# Fitting an antibody to a mycobacterial anti-sigma factor antagonist

How can an antibody cover exposed hydrocarbon without burying the charges beside it unpaired? This site on a Mycobacterium anti-sigma factor antagonist poses that problem: its helices and loops mix leucines and valines with aspartates and arginines. All structures and binding effects here are computed, and none is measured.

Target: MPPLTVSEDQVQDAVVVRVAGDLDAASADALRTGLRGALPGAAQQPSRLLVVDLTEVSYFGSAGLNAMLDCRDEAAAQHVTMTLVAKHPVVTRPIEVTGLGDVLPVHPTVAAALEGTGPPG

Starting antibody Fv: VH: QVHLVQSGAEVKEPGSSVTVSCKASGGKFSLVIISWVRQAPGQGLEWMGGIIIKYGKATSAQRFQGRVTFTADESTTTVYMDLSSLRSDDTAVYYCARDEFYDDPETGYIGPSQLGSWGQGTLVTVSS VL: EIVMTQSPATLSLSSGERATLSCRASRSVDNSLAWYQQKPGQAPRLLIYDTSKRGTGFSARFAGSGSGTEFTLTISSLQSEDSAIYYCQQTDPGPLRTFGQGTKVEIK

Predicted structure:
Amino acid sequence: MPPLTVSEDQVQDAVVVRVAGDLDAASADALRTGLRGALPGAAQQPSRLLVVDLTEVSYFGSAGLNAMLDCRDEAAAQHVTMTLVAKHPVVTRPIEVTGLGDVLPVHPTVAAALEGTGPPG
Amino acid sequence: QVHLVQSGAEVKEPGSSVTVSCKASGGKFSLVIISWVRQAPGQGLEWMGGIIIKYGKATSAQRFQGRVTFTADESTTTVYMDLSSLRSDDTAVYYCARDEFYDDPETGYIGPSQLGSWGQGTLVTVSS
Amino acid sequence: EIVMTQSPATLSLSSGERATLSCRASRSVDNSLAWYQQKPGQAPRLLIYDTSKRGTGFSARFAGSGSGTEFTLTISSLQSEDSAIYYCQQTDPGPLRTFGQGTKVEIK
Repeated sequence: MPPLTVSEDQVQDAVVVRVAGDLDAASADALRTGLRGALPGAAQQPSRLLVVDLTEVSYFGSAGLNAMLDCRDEAAAQHVTMTLVAKHPVVTRPIEVTGLGDVLPVHPTVAAALEGTGPPG
Repeated sequence: QVHLVQSGAEVKEPGSSVTVSCKASGGKFSLVIISWVRQAPGQGLEWMGGIIIKYGKATSAQRFQGRVTFTADESTTTVYMDLSSLRSDDTAVYYCARDEFYDDPETGYIGPSQLGSWGQGTLVTVSS
Repeated sequence: EIVMTQSPATLSLSSGERATLSCRASRSVDNSLAWYQQKPGQAPRLLIYDTSKRGTGFSARFAGSGSGTEFTLTISSLQSEDSAIYYCQQTDPGPLRTFGQGTKVEIK
């Protein structure tokens, strides 16, 4: 199984965290660490936007979803909007069936995420 | 093991409101979503709506919009269903049920919701 | 809103017979379909989830099948304790849930 990789990038005014691999109980802490590390940078941008690019995620289980929600709550506490990028049902379906689309907005591309999100309220 | 305990039976007058509570305990999944389902005497199951406790995010079935409100207290893991402008056809047993999901080892993602745990039911009688 | 339609309304059979219950969705729900068993005076019990997976405590006599818009619950050797009302329910897409109107199974 390839290990989870988490890397940080900046695209325009947004911090983009790129995630590849499986989001499960074994990798949830690595995800939390990577996203938490990106929050200060996102909070310094005018957009206050953290984009989590999940395009290369191959598994997205309940442990990964819980870690994502924890990070979303930490971001909101710092007035950072966290939004997701995915097309593949491995990510989009779990969010749809749990009814969390308003809490974890999903866009098909990073470009769409940058256009479709405003500053946090 | 997930346990749901509901408040006791109510007798209400037409035009009044009722609040039914549902306290959830147990379980390992940190995300708790509670649905409300009612059943009039001799009738089928009718989904009324639900709430994500952590975010206070509620969804109501269209036929109840404007009359039902769902709220939650995350610290006690308790949800409340408030139904207003009661009429005799609101007489029913009101159930809370926890939405449960599973990790699907074959597809690699969270499987669809099902109502795996149900409260004992609360009879609300609206007298004429 | 997705409408779930069950047939027949009542199914009266002898002990040992095979019961076949139908559930139709007004649009595709893929495999996001559950069945519930409800006996008088009790809360419903989850019988089948994800179309064909059995809930805790139900024997292999209960089998679910189907996909998309057409679903079937089969009870392969009807026993007296199977007398109940059976409901189908969908959850696709999102948080909305819709129940069918129920099929009552009776033992003659």

Numbering is sequential along each chain. Each variant is built on the best design so far, called the reference, and compared with it.

## Heavy-chain D103S, Y109W, S113E and light-chain G94Y

What happens when an aspartate shrinks and a ring grows?

Prediction: Binding is expected to be weaker, so the reference stays. Heavy-chain D103 hydrogen-bonds to target S62, while Y109 lies against target V90, R93 and P94. In the variant the pose shifts: S103 bonds to the target backbone at F60 and V90, W109 only grazes R93, and E113 brushes Y59. Light-chain Y94 trades a backbone bond to target E96 for contact with V97 and T98. The new contacts apparently do not repay the losses.

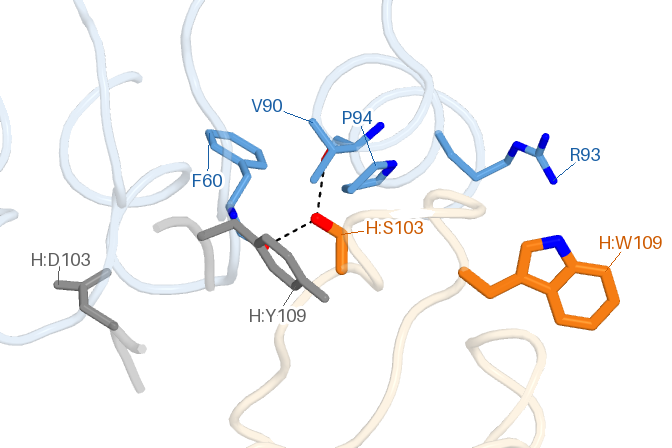
Heavy-chain D103S and Y109W near target F60, V90, R93 and P94, with the old binder laid onto the new pose, old side chains gray, new ones orange and target residues blue. In every panel, a dashed line is a polar contact in that particular model; the text counts only contacts that most of the models share.

## Heavy-chain D103F, D104E, G108L and S113V

How does CDR-H3 respond to more hydrocarbon?

Prediction: Predicted affinity decreases sharply, and the reference stands. The variant has no reliable placement. Phenylalanine cannot make the side-chain hydrogen bonds of D103, and leucine may restrict G108, whose backbone bonds to target F60. Either could contribute.

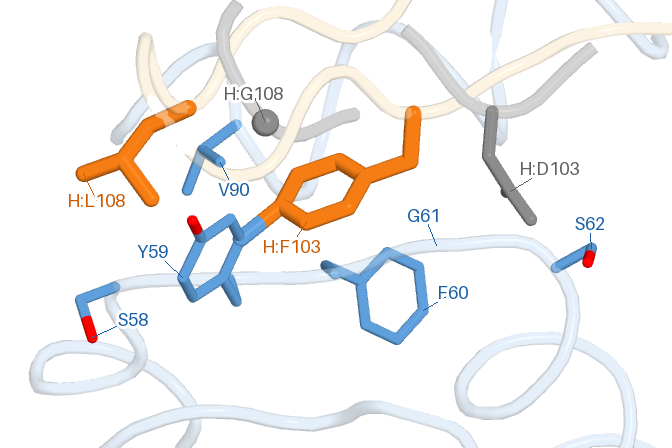
Heavy-chain D103F and G108L beside target Y59, F60, G61 and S62.

## Heavy-chain I33L, Y109G, I110L and G111L

What follows from removing a ring and introducing leucines?

Prediction: Predicted binding is about the same, and the reference is kept. G109 gives up the tyrosine's packing on target V90, R93 and P94. L110 keeps the isoleucine's contacts with target S62 and P94 but loses G61 and L65. Positions 33 and 111 make little contact either way. The contacts do not explain why these losses cost so little.

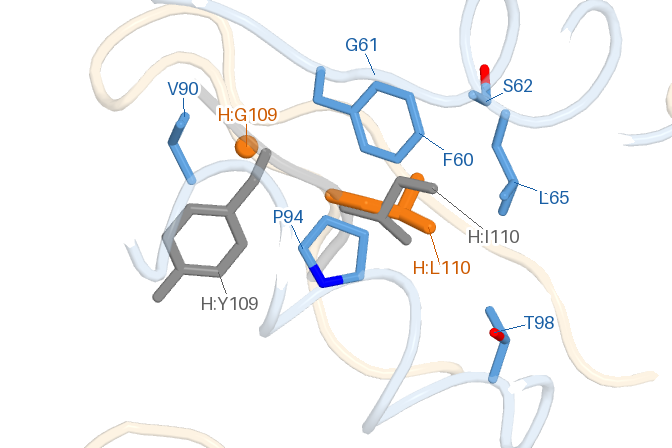
Heavy-chain I110L and Y109G near target S62, L65, V90 and P94.

## Heavy-chain Y55F and light-chain D92Q

What is the effect of removing a hydroxyl and a charge?

Prediction: The variant is predicted to bind far worse and is set aside. No dependable pose emerges. In the reference, Y55 rests against target L69, L100 and V103 and hydrogen-bonds to D73, while light-chain D92 forms a salt bridge with target R93. Phenylalanine lacks the hydroxyl and glutamine the charge, so either loss may matter.

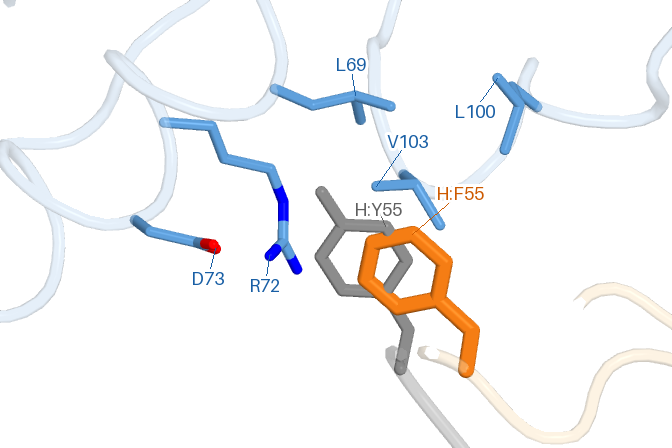
Heavy-chain Y55F among target L69, D73, L100 and V103.

## Heavy-chain I33T, D104N, Y109H and P112L

How does a smaller ring fare with these companions?

Prediction: These swaps are expected to hurt, leaving the reference unchanged. H109 keeps target R93 but loses V90 and P94. T33 and N104 lose faint contacts, L112 merely brushes target V97, and heavy-chain F29 leaves target S62. Thinner packing is a plausible cause.

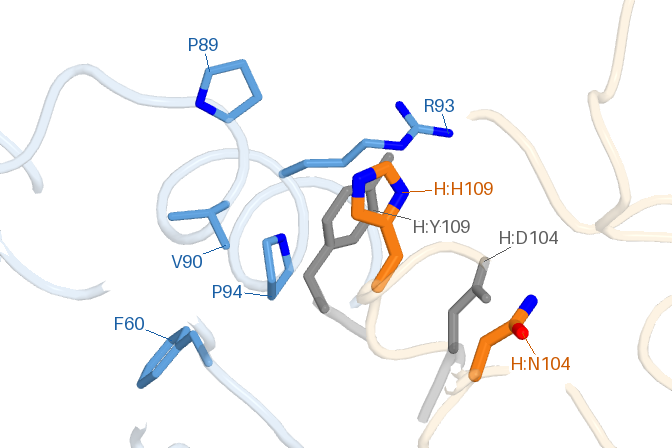
Heavy-chain Y109H and D104N near target V90, R93 and P94.

## Heavy-chain L31M and light-chain D92G

What comes of two more flexible residues?

Prediction: Predicted binding is much weaker, so neither swap is kept. The complex cannot be modelled with confidence. Methionine replaces a leucine that sits against target L69 and L100, and glycine removes the salt bridge to target R93. Both variants lacking light-chain D92 fare badly, suggesting that its charge matters, though neither isolates it.

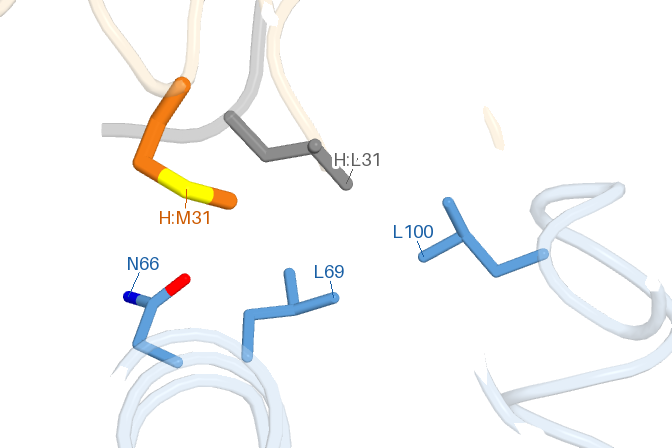
Heavy-chain L31M beside target N66, L69 and L100.

## Heavy-chain F29S, S30N, Y109H and light-chain P95R

What does a more polar set of side chains do?

Prediction: Predicted affinity increases, and this variant becomes the reference. S29 abandons the phenylalanine's contacts with target S62 and N66, and N30 exchanges a bond to N66 for a light touch on D70. However, light-chain R95 hydrogen-bonds to the backbone of target G99, which proline cannot do, and heavy-chain L31 and I33 settle against target T98. This time H109 retains V90, R93 and P94, so its fit seems to depend on the accompanying swaps.

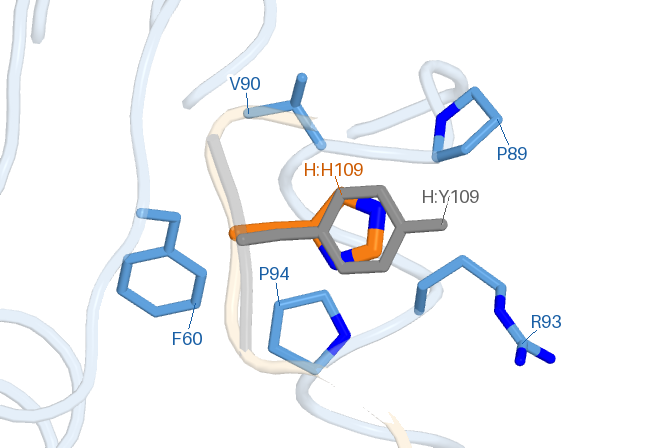
Heavy-chain Y109H against target V90, R93 and P94.

## Heavy-chain Y55D and I110L

What happens when an acid replaces a ring and a branch moves?

Prediction: The pair is expected to hurt greatly, and the reference holds. No convincing pose is found. Aspartate removes the ring that covers target L69 and L100 and would bring negative charge near target D73. I110L appeared earlier in a variant with no net change, making Y55D the likelier cause.

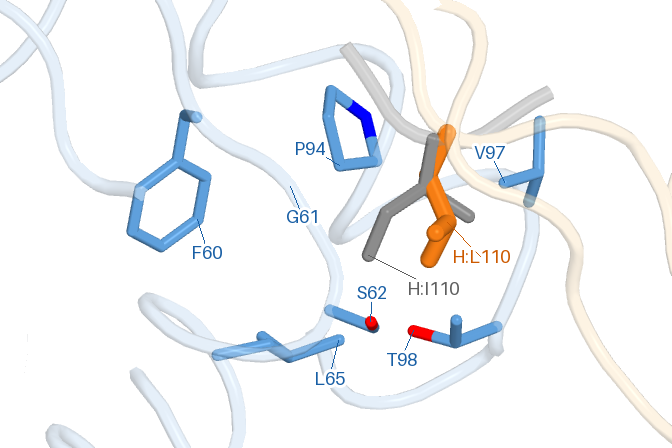
Heavy-chain I110L near target F60, G61, S62, L65 and P94.

## Heavy-chain L31A, I33V, Y55I and I110L

How does the site respond to a different set of aliphatic shapes?

Prediction: This variant is predicted to bind much worse and is dropped. Its placement is uncertain. A31 and V33 offer less hydrocarbon where their predecessors meet target T98, and I55 cannot hydrogen-bond to target D73. Hydrophobic character alone appears insufficient.

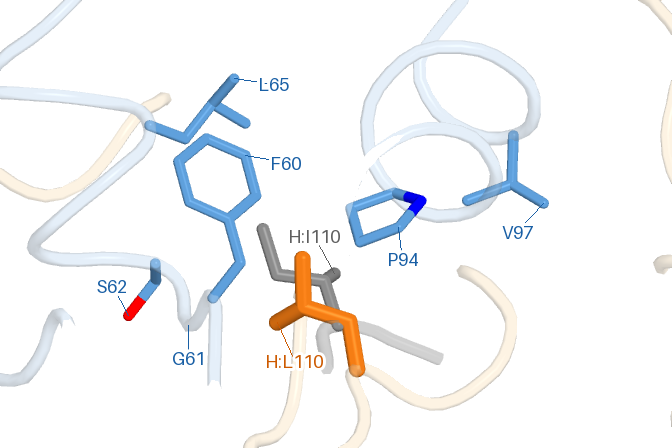
Heavy-chain I110L beside target G61, S62, L65 and P94.

## Heavy-chain K28T, L31F, V32D and P112S

What changes when CDR-H1 gains an aromatic ring?

Prediction: Predicted binding is stronger, making this the new reference. L31 reaches target T98 and L100, whereas F31 spreads across S62, L65, N66, L69 and T98. Neighbouring heavy-chain N30 gains hydrogen bonds with target N66 and contact with L69. T28 and D32 have no lasting target contact, and S112 loosens the proline's hold on target V97. The broad, nonpolar ring is the likeliest contributor, although it is not tested alone.

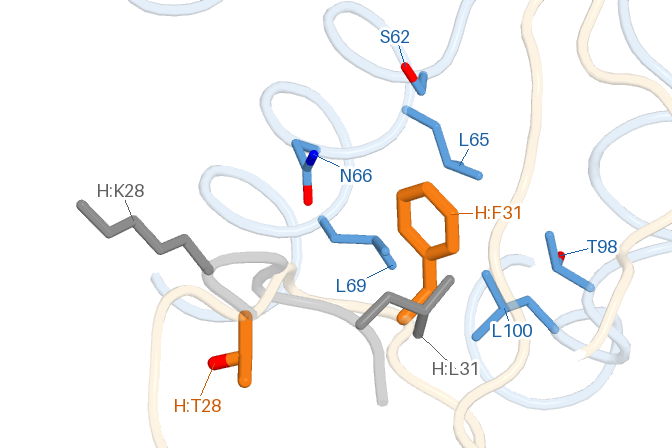
Heavy-chain L31F and K28T, with target S62, L65, N66, L69 and T98.

## Heavy-chain F31Y and D103L

What results from adding a polar group in one place and removing one elsewhere?

Prediction: Predicted affinity decreases steeply, and the reference remains. The variant finds no trustworthy pose. Y31 would bring a hydroxyl toward the hydrocarbon of target L65 and L69, while L103 forfeits the aspartate's hydrogen bonds to target S62.

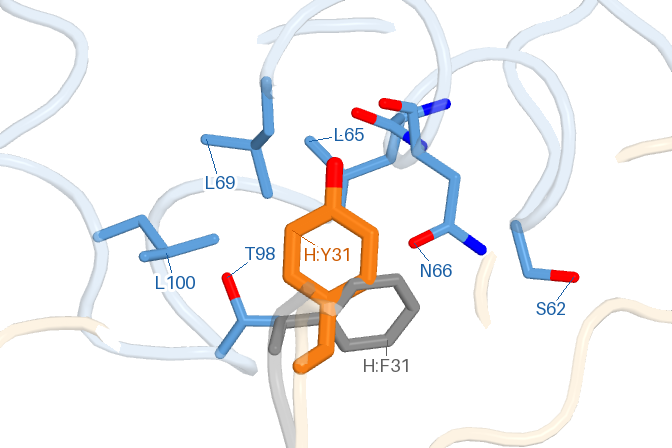
Heavy-chain F31Y, laid onto the earlier design's pose, near target L65, N66, L69 and T98.

## Heavy-chain F31Y and G111L

How does that tyrosine behave with a different partner swap?

Prediction: Binding is again expected to be far weaker, so both swaps are discarded. Y31 hydrogen-bonds to target D70 and D73 and keeps L69, but leaves S62, L65, N66 and T98. Heavy-chain N30 loses its bonds with target N66, and L111 makes no lasting contact. The hydroxyl seems to draw the ring from its seat: new hydrogen bonds need not repay lost packing.

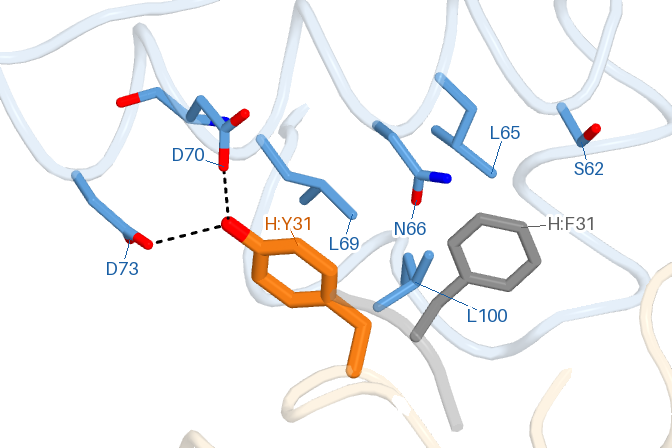
Heavy-chain F31Y near target L65, L69, D70 and D73.

## Heavy-chain S29T, N30S, H109L and G111L

What do polar exchanges in CDR-H1 and leucines in CDR-H3 produce?

Prediction: The variant is predicted to bind far worse, and the reference is retained. N30 engages target N66, L69 and D70, but the shorter S30 only bonds to N66. L109 loses the histidine's contacts with target V90, R93 and P94, and heavy-chain G108 loses its backbone bond to target F60. T29 and L111 make no steady contact. Both loops seem to loosen.

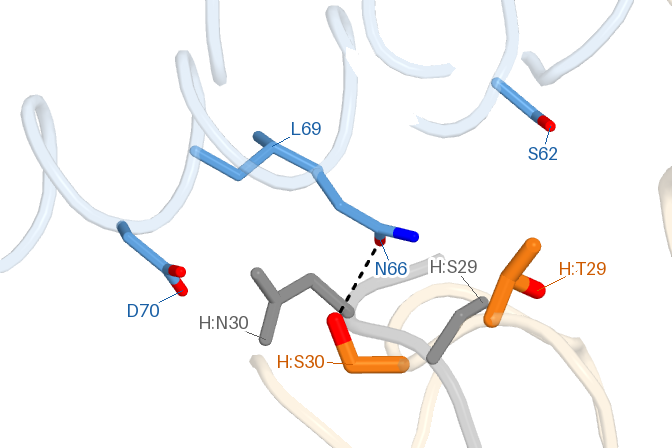
Heavy-chain N30S and S29T near target N66, L69 and D70.

## Heavy-chain T107L and S113P

What is the effect of swaps at the fringe of the interface?

Prediction: These swaps are expected to help, and the variant becomes the reference. L107 only grazes target V90, as threonine does, and P113 gains a faint touch on target V97. Contacts do not explain the gain, though proline might stiffen CDR-H3 in a useful shape.

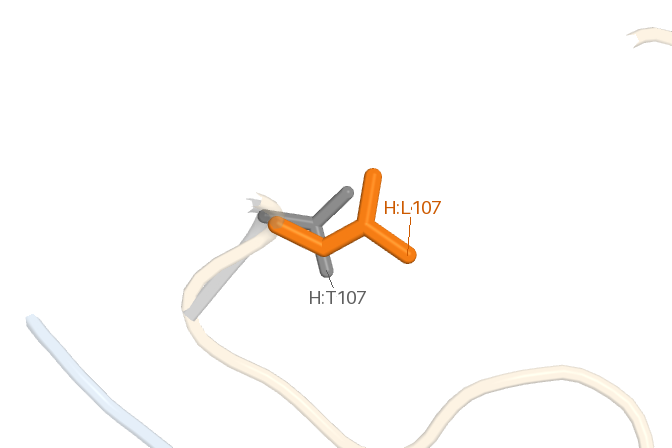
Heavy-chain T107L, with no target residue close enough to be drawn.

## The resulting design

This last reference is the best overall, with a confidently modelled interface and far stronger predicted binding than the start. It carries heavy-chain K28T, F29S, S30N, L31F, V32D, T107L, Y109H, P112S and S113P, plus light-chain P95R.

Final antibody Fv: VH: QVHLVQSGAEVKEPGSSVTVSCKASGGTSNFDIISWVRQAPGQGLEWMGGIIIKYGKATSAQRFQGRVTFTADESTTTVYMDLSSLRSDDTAVYYCARDEFYDDPELGHIGSPQLGSWGQGTLVTVSS VL: EIVMTQSPATLSLSSGERATLSCRASRSVDNSLAWYQQKPGQAPRLLIYDTSKRGTGFSARFAGSGSGTEFTLTISSLQSEDSAIYYCQQTDPGRLRTFGQGTKVEIK

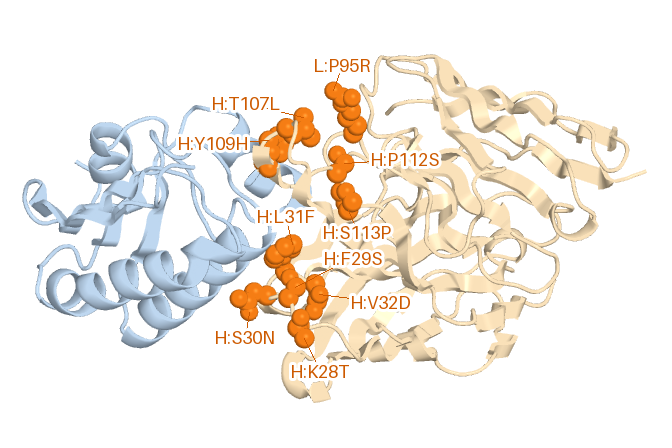
The whole final complex, with the target pale blue, the binder pale orange and side chains that differ from the start as orange spheres.

## What this target wants

The predictions favor rings on the target's hydrocarbon and matched polar partners alongside, although every swap is tested in company.

Around target L65 and L69, they favor phenylalanine at heavy-chain 31, with asparagine at 30 bonding to target N66 and D70. Tyrosine suits heavy-chain 55, covering target L69, L100 and V103 while bonding to D73, which also pairs with heavy-chain K54.

In CDR-H3, they favor aspartate at 103 for target S62, glycine at 108 for backbone pairing with target F60, and isoleucine at 110 against target L65 and P94. Heavy-chain F101, never varied, covers target V97 and T98. Histidine or tyrosine at 109 can lie across target V90, R93 and P94, though one variant does without a ring at no net predicted cost. An acid at light-chain 92 complements target R93.

The predictions argue against a hydroxyl on the ring at heavy-chain 31, replacing heavy-chain Y55, a bulky nonpolar residue at heavy-chain 103, and removing the charge at light-chain 92.